# Single-residue variants of an antibody Fv designed against Tc3 transposase

The target was the transposase of transposable element Tc3 from ants (Formicidae), possibly a single domain of it. The site comprised mainly helical surface and a short connecting loop.

Target sequence: MVEQNPQFFHTVCFSDEATFKSNGCVDRHNMHYWSRENPHWMRQIDNQRVWSINVWCGILNGHIIGPHFFDGTLNGATYYNFHENHLSLLLEDVDLHTRGQMWFQQDGAPAHSTRALQILLNQKYPHRWIGRNGPVAWPADLTPLDYFLWGYVKSIVYSEPPTTRDNMIVRITEVLENISSEVLRRAVDHLTHRIHLCRRFQGQNFEYLF

Starting Fv: VH: QVQLQESGPGLVKPSETLSLTCTVSGFSVSFQHLHWVRQAPGKGLEWLGVIFNPELTLYNTPFTSRLTISVDTSKNQFSLKLSSVTAADTAVYYCARKGLLDSDHWGQGTLVTVSS VL: EIVLTQSPDFQSVTPKEKVTITCRASQSVRNLVHWYQQKPDQSPKLLIKHGTRLDSGIPSRFSGSGSGTDFTLTINSLEAEDAATYYCQQDDYSPYTFGQGTKLEIK

Modelled complex:
Amino acid sequence: MVEQNPQFFHTVCFSDEATFKSNGCVDRHNMHYWSRENPHWMRQIDNQRVWSINVWCGILNGHIIGPHFFDGTLNGATYYNFHENHLSLLLEDVDLHTRGQMWFQQDGAPAHSTRALQILLNQKYPHRWIGRNGPVAWPADLTPLDYFLWGYVKSIVYSEPPTTRDNMIVRITEVLENISSEVLRRAVDHLTHRIHLCRRFQGQNFEYLF
Amino acid sequence: QVQLQESGPGLVKPSETLSLTCTVSGFSVSFQHLHWVRQAPGKGLEWLGVIFNPELTLYNTPFTSRLTISVDTSKNQFSLKLSSVTAADTAVYYCARKGLLDSDHWGQGTLVTVSS
Amino acid sequence: EIVLTQSPDFQSVTPKEKVTITCRASQSVRNLVHWYQQKPDQSPKLLIKHGTRLDSGIPSRFSGSGSGTDFTLTINSLEAEDAATYYCQQDDYSPYTFGQGTKLEIK
Repeated sequence: MVEQNPQFFHTVCFSDEATFKSNGCVDRHNMHYWSRENPHWMRQIDNQRVWSINVWCGILNGHIIGPHFFDGTLNGATYYNFHENHLSLLLEDVDLHTRGQMWFQQDGAPAHSTRALQILLNQKYPHRWIGRNGPVAWPADLTPLDYFLWGYVKSIVYSEPPTTRDNMIVRITEVLENISSEVLRRAVDHLTHRIHLCRRFQGQNFEYLF
Repeated sequence: QVQLQESGPGLVKPSETLSLTCTVSGFSVSFQHLHWVRQAPGKGLEWLGVIFNPELTLYNTPFTSRLTISVDTSKNQFSLKLSSVTAADTAVYYCARKGLLDSDHWGQGTLVTVSS
Repeated sequence: EIVLTQSPDFQSVTPKEKVTITCRASQSVRNLVHWYQQKPDQSPKLLIKHGTRLDSGIPSRFSGSGSGTDFTLTINSLEAEDAATYYCQQDDYSPYTFGQGTKLEIK
């Protein structure tokens, strides 16, 4: 049933974290342009505040859930606190039927694999969550956030050099609020193709989710 | 500074393929929202499609079988190919880069006439 | 397909008066509606992005409001150069669609 229902993926809240750094304006596209044409600009970057941003997002039924910006180190405690105290607020705009049927997906990162979190996820999503030591396993890097969202957001927010941390938070938030629902749905629909490629080359057994 | 310029034949015969190129200066075509829009004489604007990256292209429904949008990063160009054209495809064709955080940039438009 | 219906189709207006153009979507498009101005033989020009954000370099007499299904473009004190055709566009759901256009003329 699940293995032949591509609509299942639209009931899954795919989740991931990304890091945005002050030196990210020097990523391959922006660094090549700015570094080669303005060496003084590189020195200005060195004189600015060095910062980083850890952000969590979900994709559910063509919508962005979040963003949530972590105030410090992302670890088991901060991730548990996010689930306990913040995620329900982010889900308030999602209708009760969708929330009642949704699956929650996370990767197997150490911050996600604590026993306290497993107990919480079993309470919130009984038999409906995907992650390490959960009822369903998921291959690493096979999420719409990894293969689409973060690249999409980074390409836009770094199209101009970063300035302050607060300014980058505004840029990230604005991009996420204004992503087309069709773009998000197409990114999730592409999962079927990527799972097919993963099966052919990596031999992982996740066909039972289709 | 930022410029987009459409180029291609102004006259195309019915049943043939309309092929246009948008040449871009002032920004890289990589990771941009690159659109084609057309306007038949005396008519409104019609969205044809957009390319976000090589793996994500959207097309307007009536064109899904005969429209291709592609990007060539080495030439800083993106292109449109519309196969099996008829007189109904006579229009001014615009290329555009639509900014999410900044303004839009549009080409001047090029008239393509489909006639025997 | 999301249909955007503009109102009115045509309006002849006196300079310095307030003009209101509406755009109604057949289903919600959140705030992903944009307003364009097009003068004869010119490319469309972005006025308002995401329902309410005035584009850089656009005079402050232009404003946008609304979200969901009902959107409004307002010109608070019409000037002669504002004679043009105005389009709304949504880009939340494919196919992206334009409204049919509203032509403004000066009396």

All structures and binding outcomes described here were computed, not measured. Heavy- and light-chain residues carry the prefixes H: and L:, target residues have none, and numbering runs sequentially along each chain. Each candidate made one swap in the running best, initially the starting Fv.

## 1. H:Phe52→Tyr

H:Phe52, in CDR-H2, rested against Val183. By the model's reckoning, the tyrosine variant was a stronger binder than the starting Fv, and it became the running best. Tyrosine kept the Val183 contact and added none, so the contacts did not explain the gain.

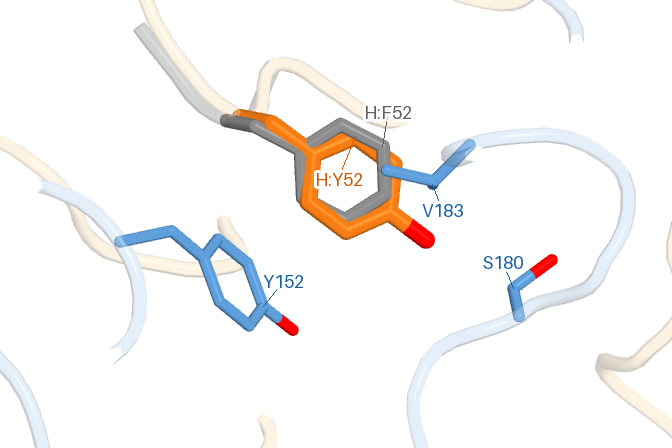
H:Phe52→Tyr, with the old side chain in gray, the new one in orange, and target residues Tyr152, Ser180 and Val183 in blue. In every panel, a dashed line is a polar contact in that particular model; the discussion ignores those that don't recur across predictions.

## 2. H:Asn53→Leu

H:Asn53, also in CDR-H2, had no steady contact with the target. The swap greatly weakened predicted affinity and was dropped. The complex could not be modelled reliably, but asparagine may have supported the loop's shape in a way that leucine could not.

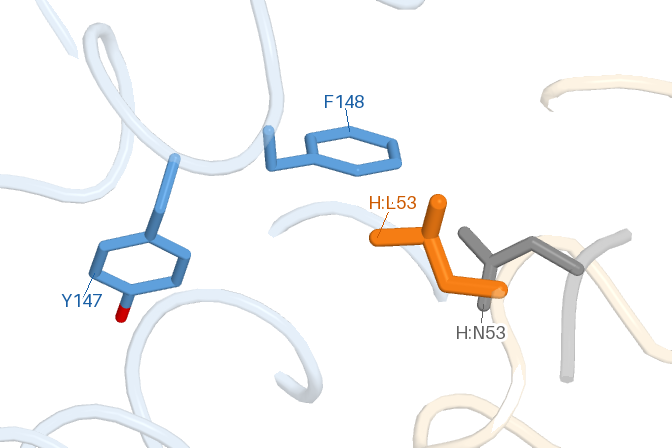
H:Asn53→Leu, shown with target Tyr147 and Phe148.

## 3. H:Tyr52→Met

H:Tyr52 lay against Val183. The methionine variant was predicted to be a much weaker binder than the running best, so tyrosine stayed. No dependable binding geometry emerged. Since phenylalanine and tyrosine both fared better, a rigid aromatic ring probably suited this position more than a flexible chain.

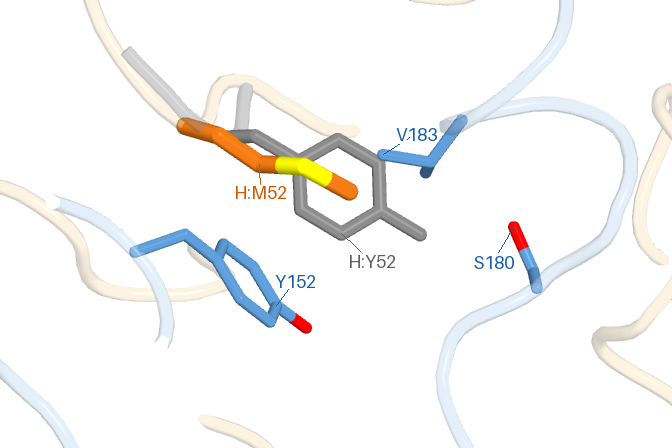
H:Tyr52→Met, shown with target Tyr152, Ser180 and Val183.

## 4. L:Arg53→Lys

L:Arg53, in CDR-L2, formed a salt bridge with Glu174. With lysine in place, binding was expected to increase relative to the running best, and the swap was carried forward. The salt bridge persisted. The smaller charged group may have fitted more easily, although the contacts showed no difference.

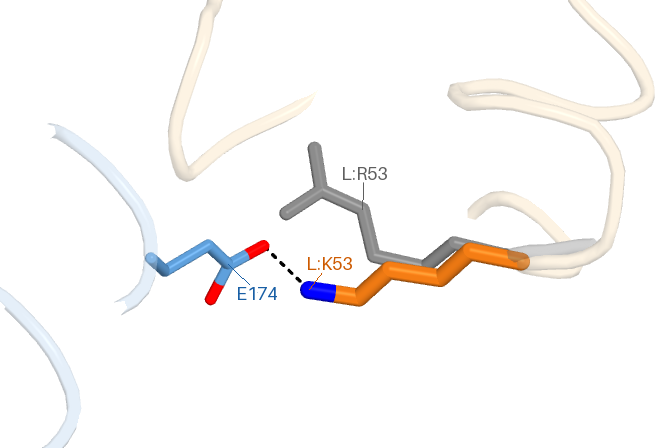
L:Arg53→Lys, shown with target Glu174.

## 5. L:Ser94→Lys

L:Ser94, in CDR-L3, touched Glu182 and hydrogen-bonded to it through the serine backbone. The binder with lysine underperformed the running best in the prediction and was set aside. Lysine still touched Glu182, and H:Leu56 gained contact with Phe148, but the backbone bond disappeared. The longer side chain may have displaced the loop.

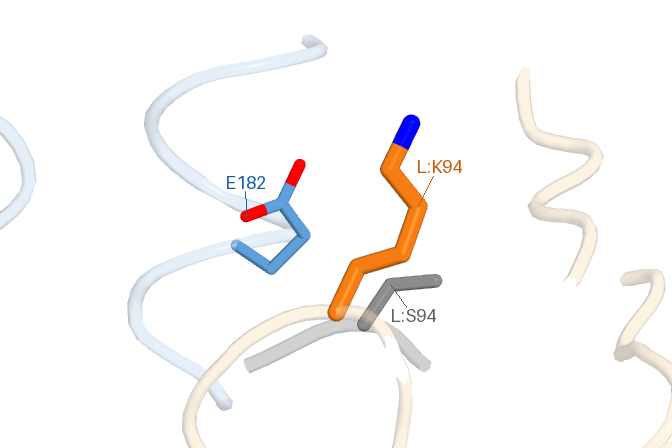
L:Ser94→Lys, shown with target Glu182.

## 6. H:Leu101→Pro

H:Leu101, in CDR-H3, nestled among Ile156, Val157, Arg171, Glu174 and Val175. The model judged the proline variant a far weaker binder than the running best, and leucine remained. The candidate's placement was uncertain. Proline probably covered less of this partly hydrophobic patch and may also have constrained the backbone.

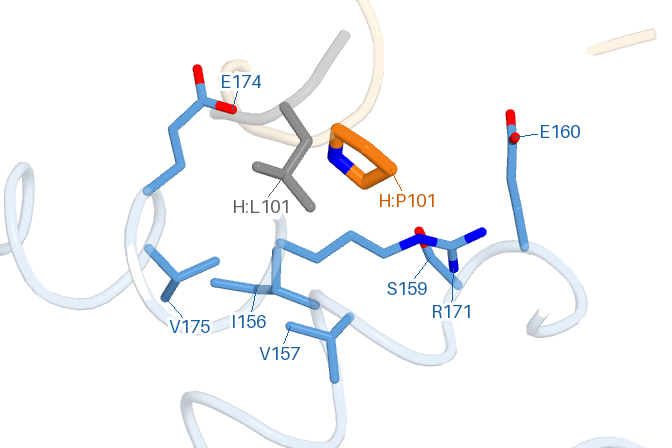
H:Leu101→Pro, shown with target residues including Ile156, Val157, Arg171, Glu174 and Val175.

## 7. L:Tyr96→Ser

L:Tyr96, in CDR-L3, hydrogen-bonded to Ser180 in the target's loop. The swap sharply lowered computed affinity and was not kept. No reliable complex was obtained. Serine retained a hydroxyl but presumably lacked the reach that the ring had provided.

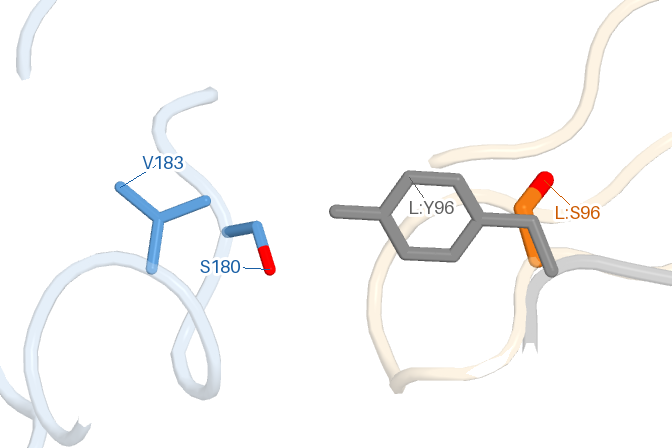
L:Tyr96→Ser, shown with target Ser180 and Val183.

## 8. L:Arg30→Asn

L:Arg30, in CDR-L1, hydrogen-bonded to Ser181 and to the backbone of Glu177 and Ile179. The asparagine variant was modelled as a much weaker binder than the running best and was discarded. Its contacts could not be established, but asparagine was probably too short to span the acceptors that arginine had reached.

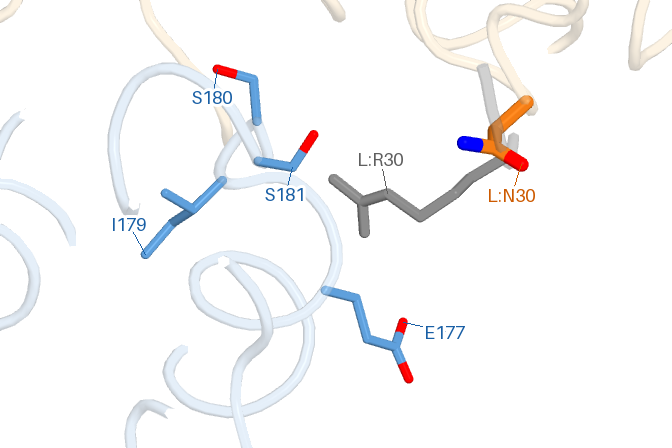
L:Arg30→Asn, shown with target Glu177, Ile179, Ser180 and Ser181.

## 9. L:Ser94→Arg

L:Ser94 sat against Glu182, with its backbone bonded to that residue. Once arginine was introduced, binding was expected to fall steeply relative to the running best, so serine was retained. Arginine touched Glu182 and formed a salt bridge with it, while H:Leu56 picked up Phe148. However, the backbone bond was lost and the new positive charge lay near Arg186, costs that plausibly outweighed the salt bridge.

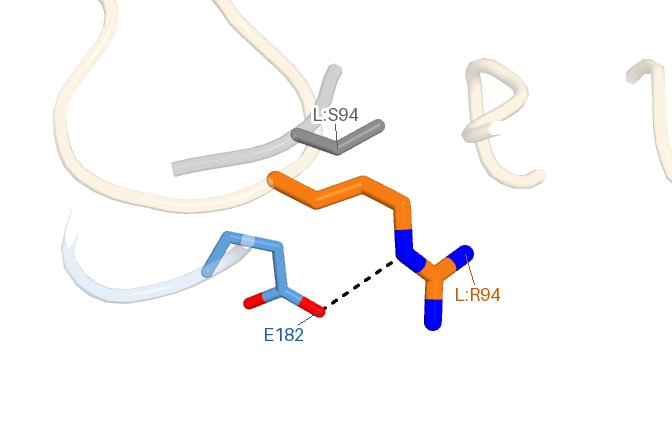
L:Ser94→Arg, shown with target Glu182.

## 10. L:Asp92→Leu

L:Asp92, in CDR-L3, hydrogen-bonded through its backbone to Ser180, Ser181 and Glu182, and through its side chain to Ser181. The binder with leucine was predicted to fall far short of the running best and was rejected. The model could not position it with confidence. Leucine's side chain cannot accept hydrogen bonds, so the swap probably undermined this network.

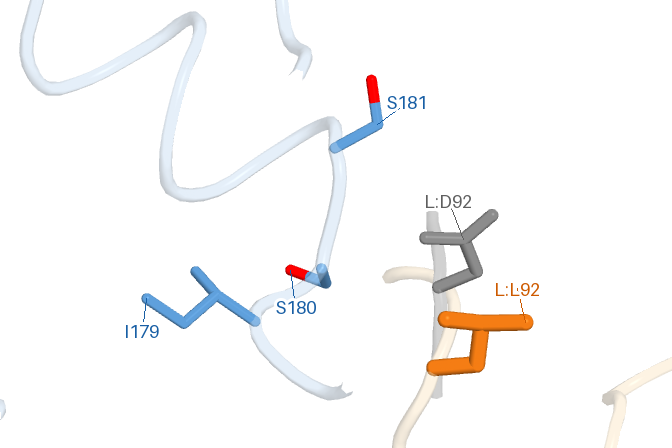
L:Asp92→Leu, shown with target Ile179, Ser180 and Ser181.

## 11. H:Leu58→Asp

H:Leu58, in CDR-H2, leaned on Glu182 and Arg186. By the model's estimate, the aspartate variant was a weaker binder than the running best, and leucine stayed. Aspartate touched Arg186 and formed a salt bridge with it, but also approached the like-charged Glu182. Elsewhere, H:Leu100 gained contact with Tyr152, H:Leu56 lost Val183, and L:Ser94 lost its backbone bond to Glu182. A neutral side chain seemed better suited to lying beside both charges.

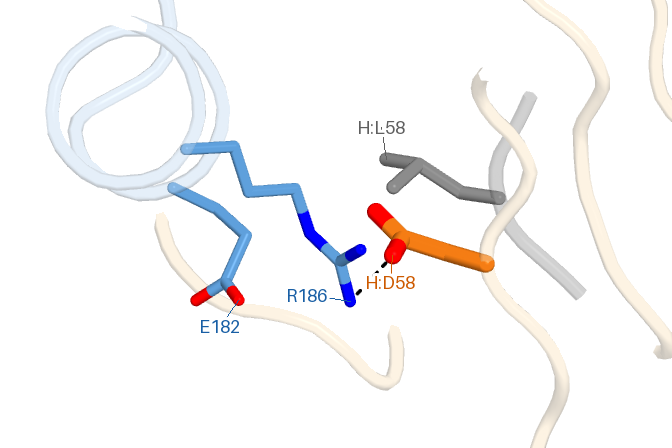
H:Leu58→Asp, shown with target Glu182 and Arg186.

## 12. H:Leu101→Asp

H:Leu101 contacted the nonpolar Ile156, Val157 and Val175, as well as Arg171 and Glu174. The swap greatly reduced predicted affinity and was dropped. No trustworthy arrangement resulted. A carboxylate would probably be costly to bury here, especially beside Glu174.

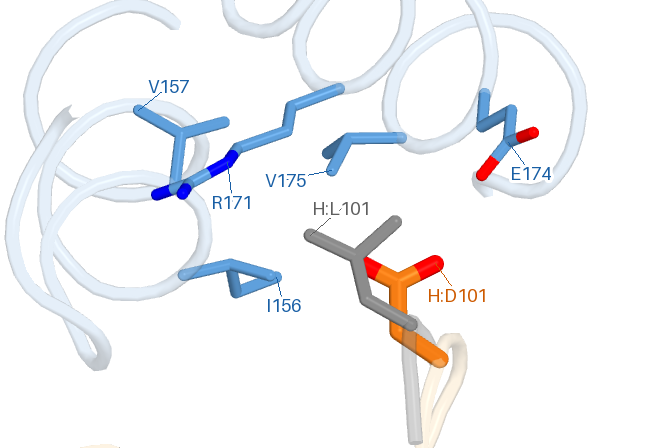
H:Leu101→Asp, shown with target Ile156, Val157, Arg171, Glu174 and Val175.

## 13. H:Leu101→Ala

This swap trimmed the leucine on that same patch to a methyl side chain. The alanine variant was computed to be a far weaker binder than the running best and was not adopted. Its binding mode was unresolved. Because alanine brought neither charge nor proline's rigidity, lost hydrophobic packing was the simplest explanation common to all three replacements.

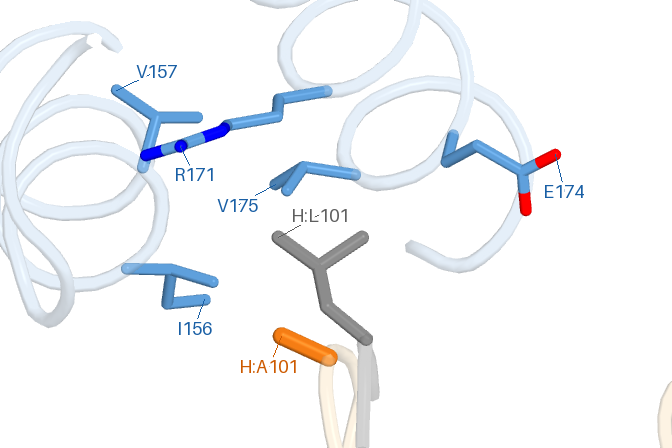
H:Leu101→Ala, shown with target Ile156, Val157, Arg171, Glu174 and Val175.

## 14. L:Asp91→Asn

L:Asp91, in CDR-L3, hydrogen-bonded through its backbone to Ser180. With asparagine in place, binding was expected to decrease relative to the running best, so aspartate was kept. Asparagine only grazed Ser180, and L:Asp92 also lost its backbone bond to that residue. H:Tyr52 left Val183 to touch Tyr152 and hydrogen-bond to Ser155, while H:Leu56 gained Phe148. These scattered changes suggested that aspartate had helped set how the Fv sat on the target.

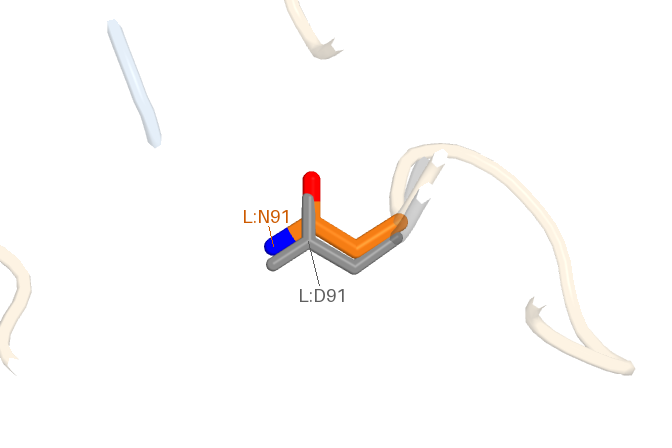
Close-up of L:Asp91→Asn, with no target residue near enough to be drawn.

## 15. H:Leu100→Val

H:Leu100, in CDR-H3, touched Val175 and Asn178. The binder with valine was predicted to outbind the running best and replaced it. Valine kept Val175 and exchanged the polar Asn178 for Ile156. Its compact, branched side chain may have fitted more snugly against these two hydrophobic residues.

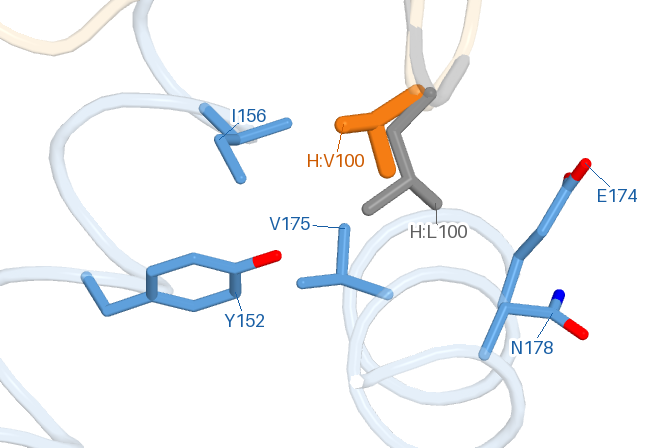
H:Leu100→Val, shown with target Tyr152, Ile156, Glu174, Val175 and Asn178.

## 16. L:Ser94→Tyr

L:Ser94 still lay against Glu182 with its backbone bond intact. By the model's reckoning, the tyrosine variant was a much weaker binder than the running best, and it was discarded. Tyrosine touched Glu182 without that bond, and L:Asn31 lost its hydrogen bond to Asn178. As with lysine and arginine, added bulk probably pushed the backbone out of position.

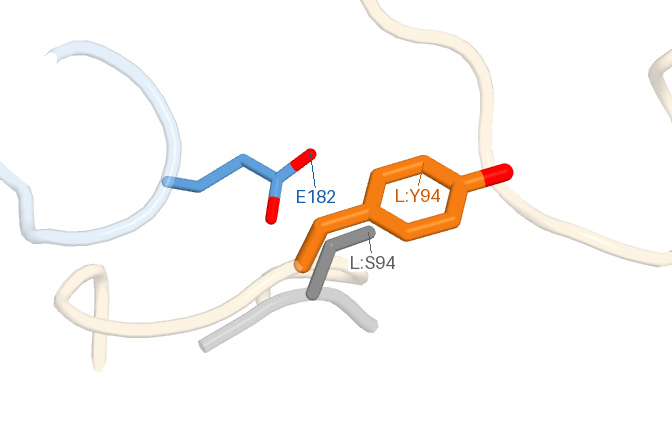
L:Ser94→Tyr, shown with target Glu182.

## Overall best design

The best design combined H:Phe52→Tyr, L:Arg53→Lys and H:Leu100→Val, and its predicted binding was far better than that of the starting Fv.

Final Fv: VH: QVQLQESGPGLVKPSETLSLTCTVSGFSVSFQHLHWVRQAPGKGLEWLGVIYNPELTLYNTPFTSRLTISVDTSKNQFSLKLSSVTAADTAVYYCARKGVLDSDHWGQGTLVTVSS VL: EIVLTQSPDFQSVTPKEKVTITCRASQSVRNLVHWYQQKPDQSPKLLIKHGTKLDSGIPSRFSGSGSGTDFTLTINSLEAEDAATYYCQQDDYSPYTFGQGTKLEIK

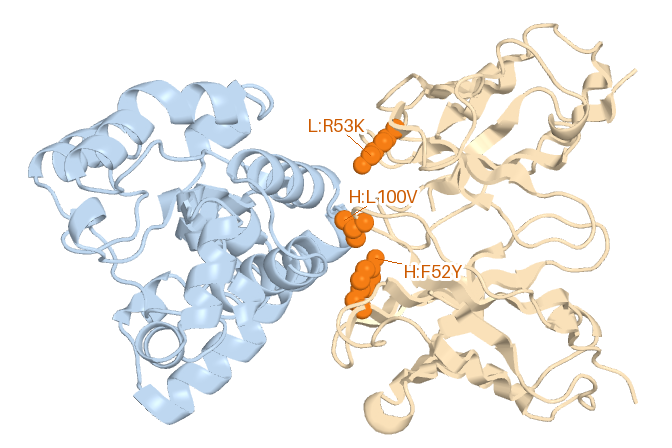
The whole final complex, with the target in pale blue, the binder in pale orange, and side chains that differ from the start as orange spheres.

## What the target wants from a binder

On the heavy chain, the predictions favored hydrophobic side chains of well-matched size: compact H:Val100 and larger H:Leu101 against Ile156 and Val175, an aromatic ring (preferably H:Tyr52) against Val183, and neutral H:Leu58 beside Glu182. H:His33 engaged Tyr152 and H:Leu56 contacted Val183 and Arg186, though neither was varied.

On the light chain, they favored precise polar contacts. L:Arg30, L:Asp91, L:Asp92, L:Ser94 and L:Tyr96 supplied hydrogen bonds along Ile179–Glu182, many involving backbone atoms, while L:Lys53 paired with Glu174. The unvaried L:Asn31, L:Leu32 and L:His50 gathered around Asn178.

The predictions argued against enlarging L:Ser94, shortening L:Arg30 or L:Tyr96, removing the carboxylate of L:Asp91 or L:Asp92, and giving up the ring of H:Tyr52 or the hydrophobic bulk of H:Leu101. They also disfavored leucine in place of H:Asn53, despite that residue's lack of steady contacts, and new charges near Glu182 and Arg186, even when a salt bridge formed.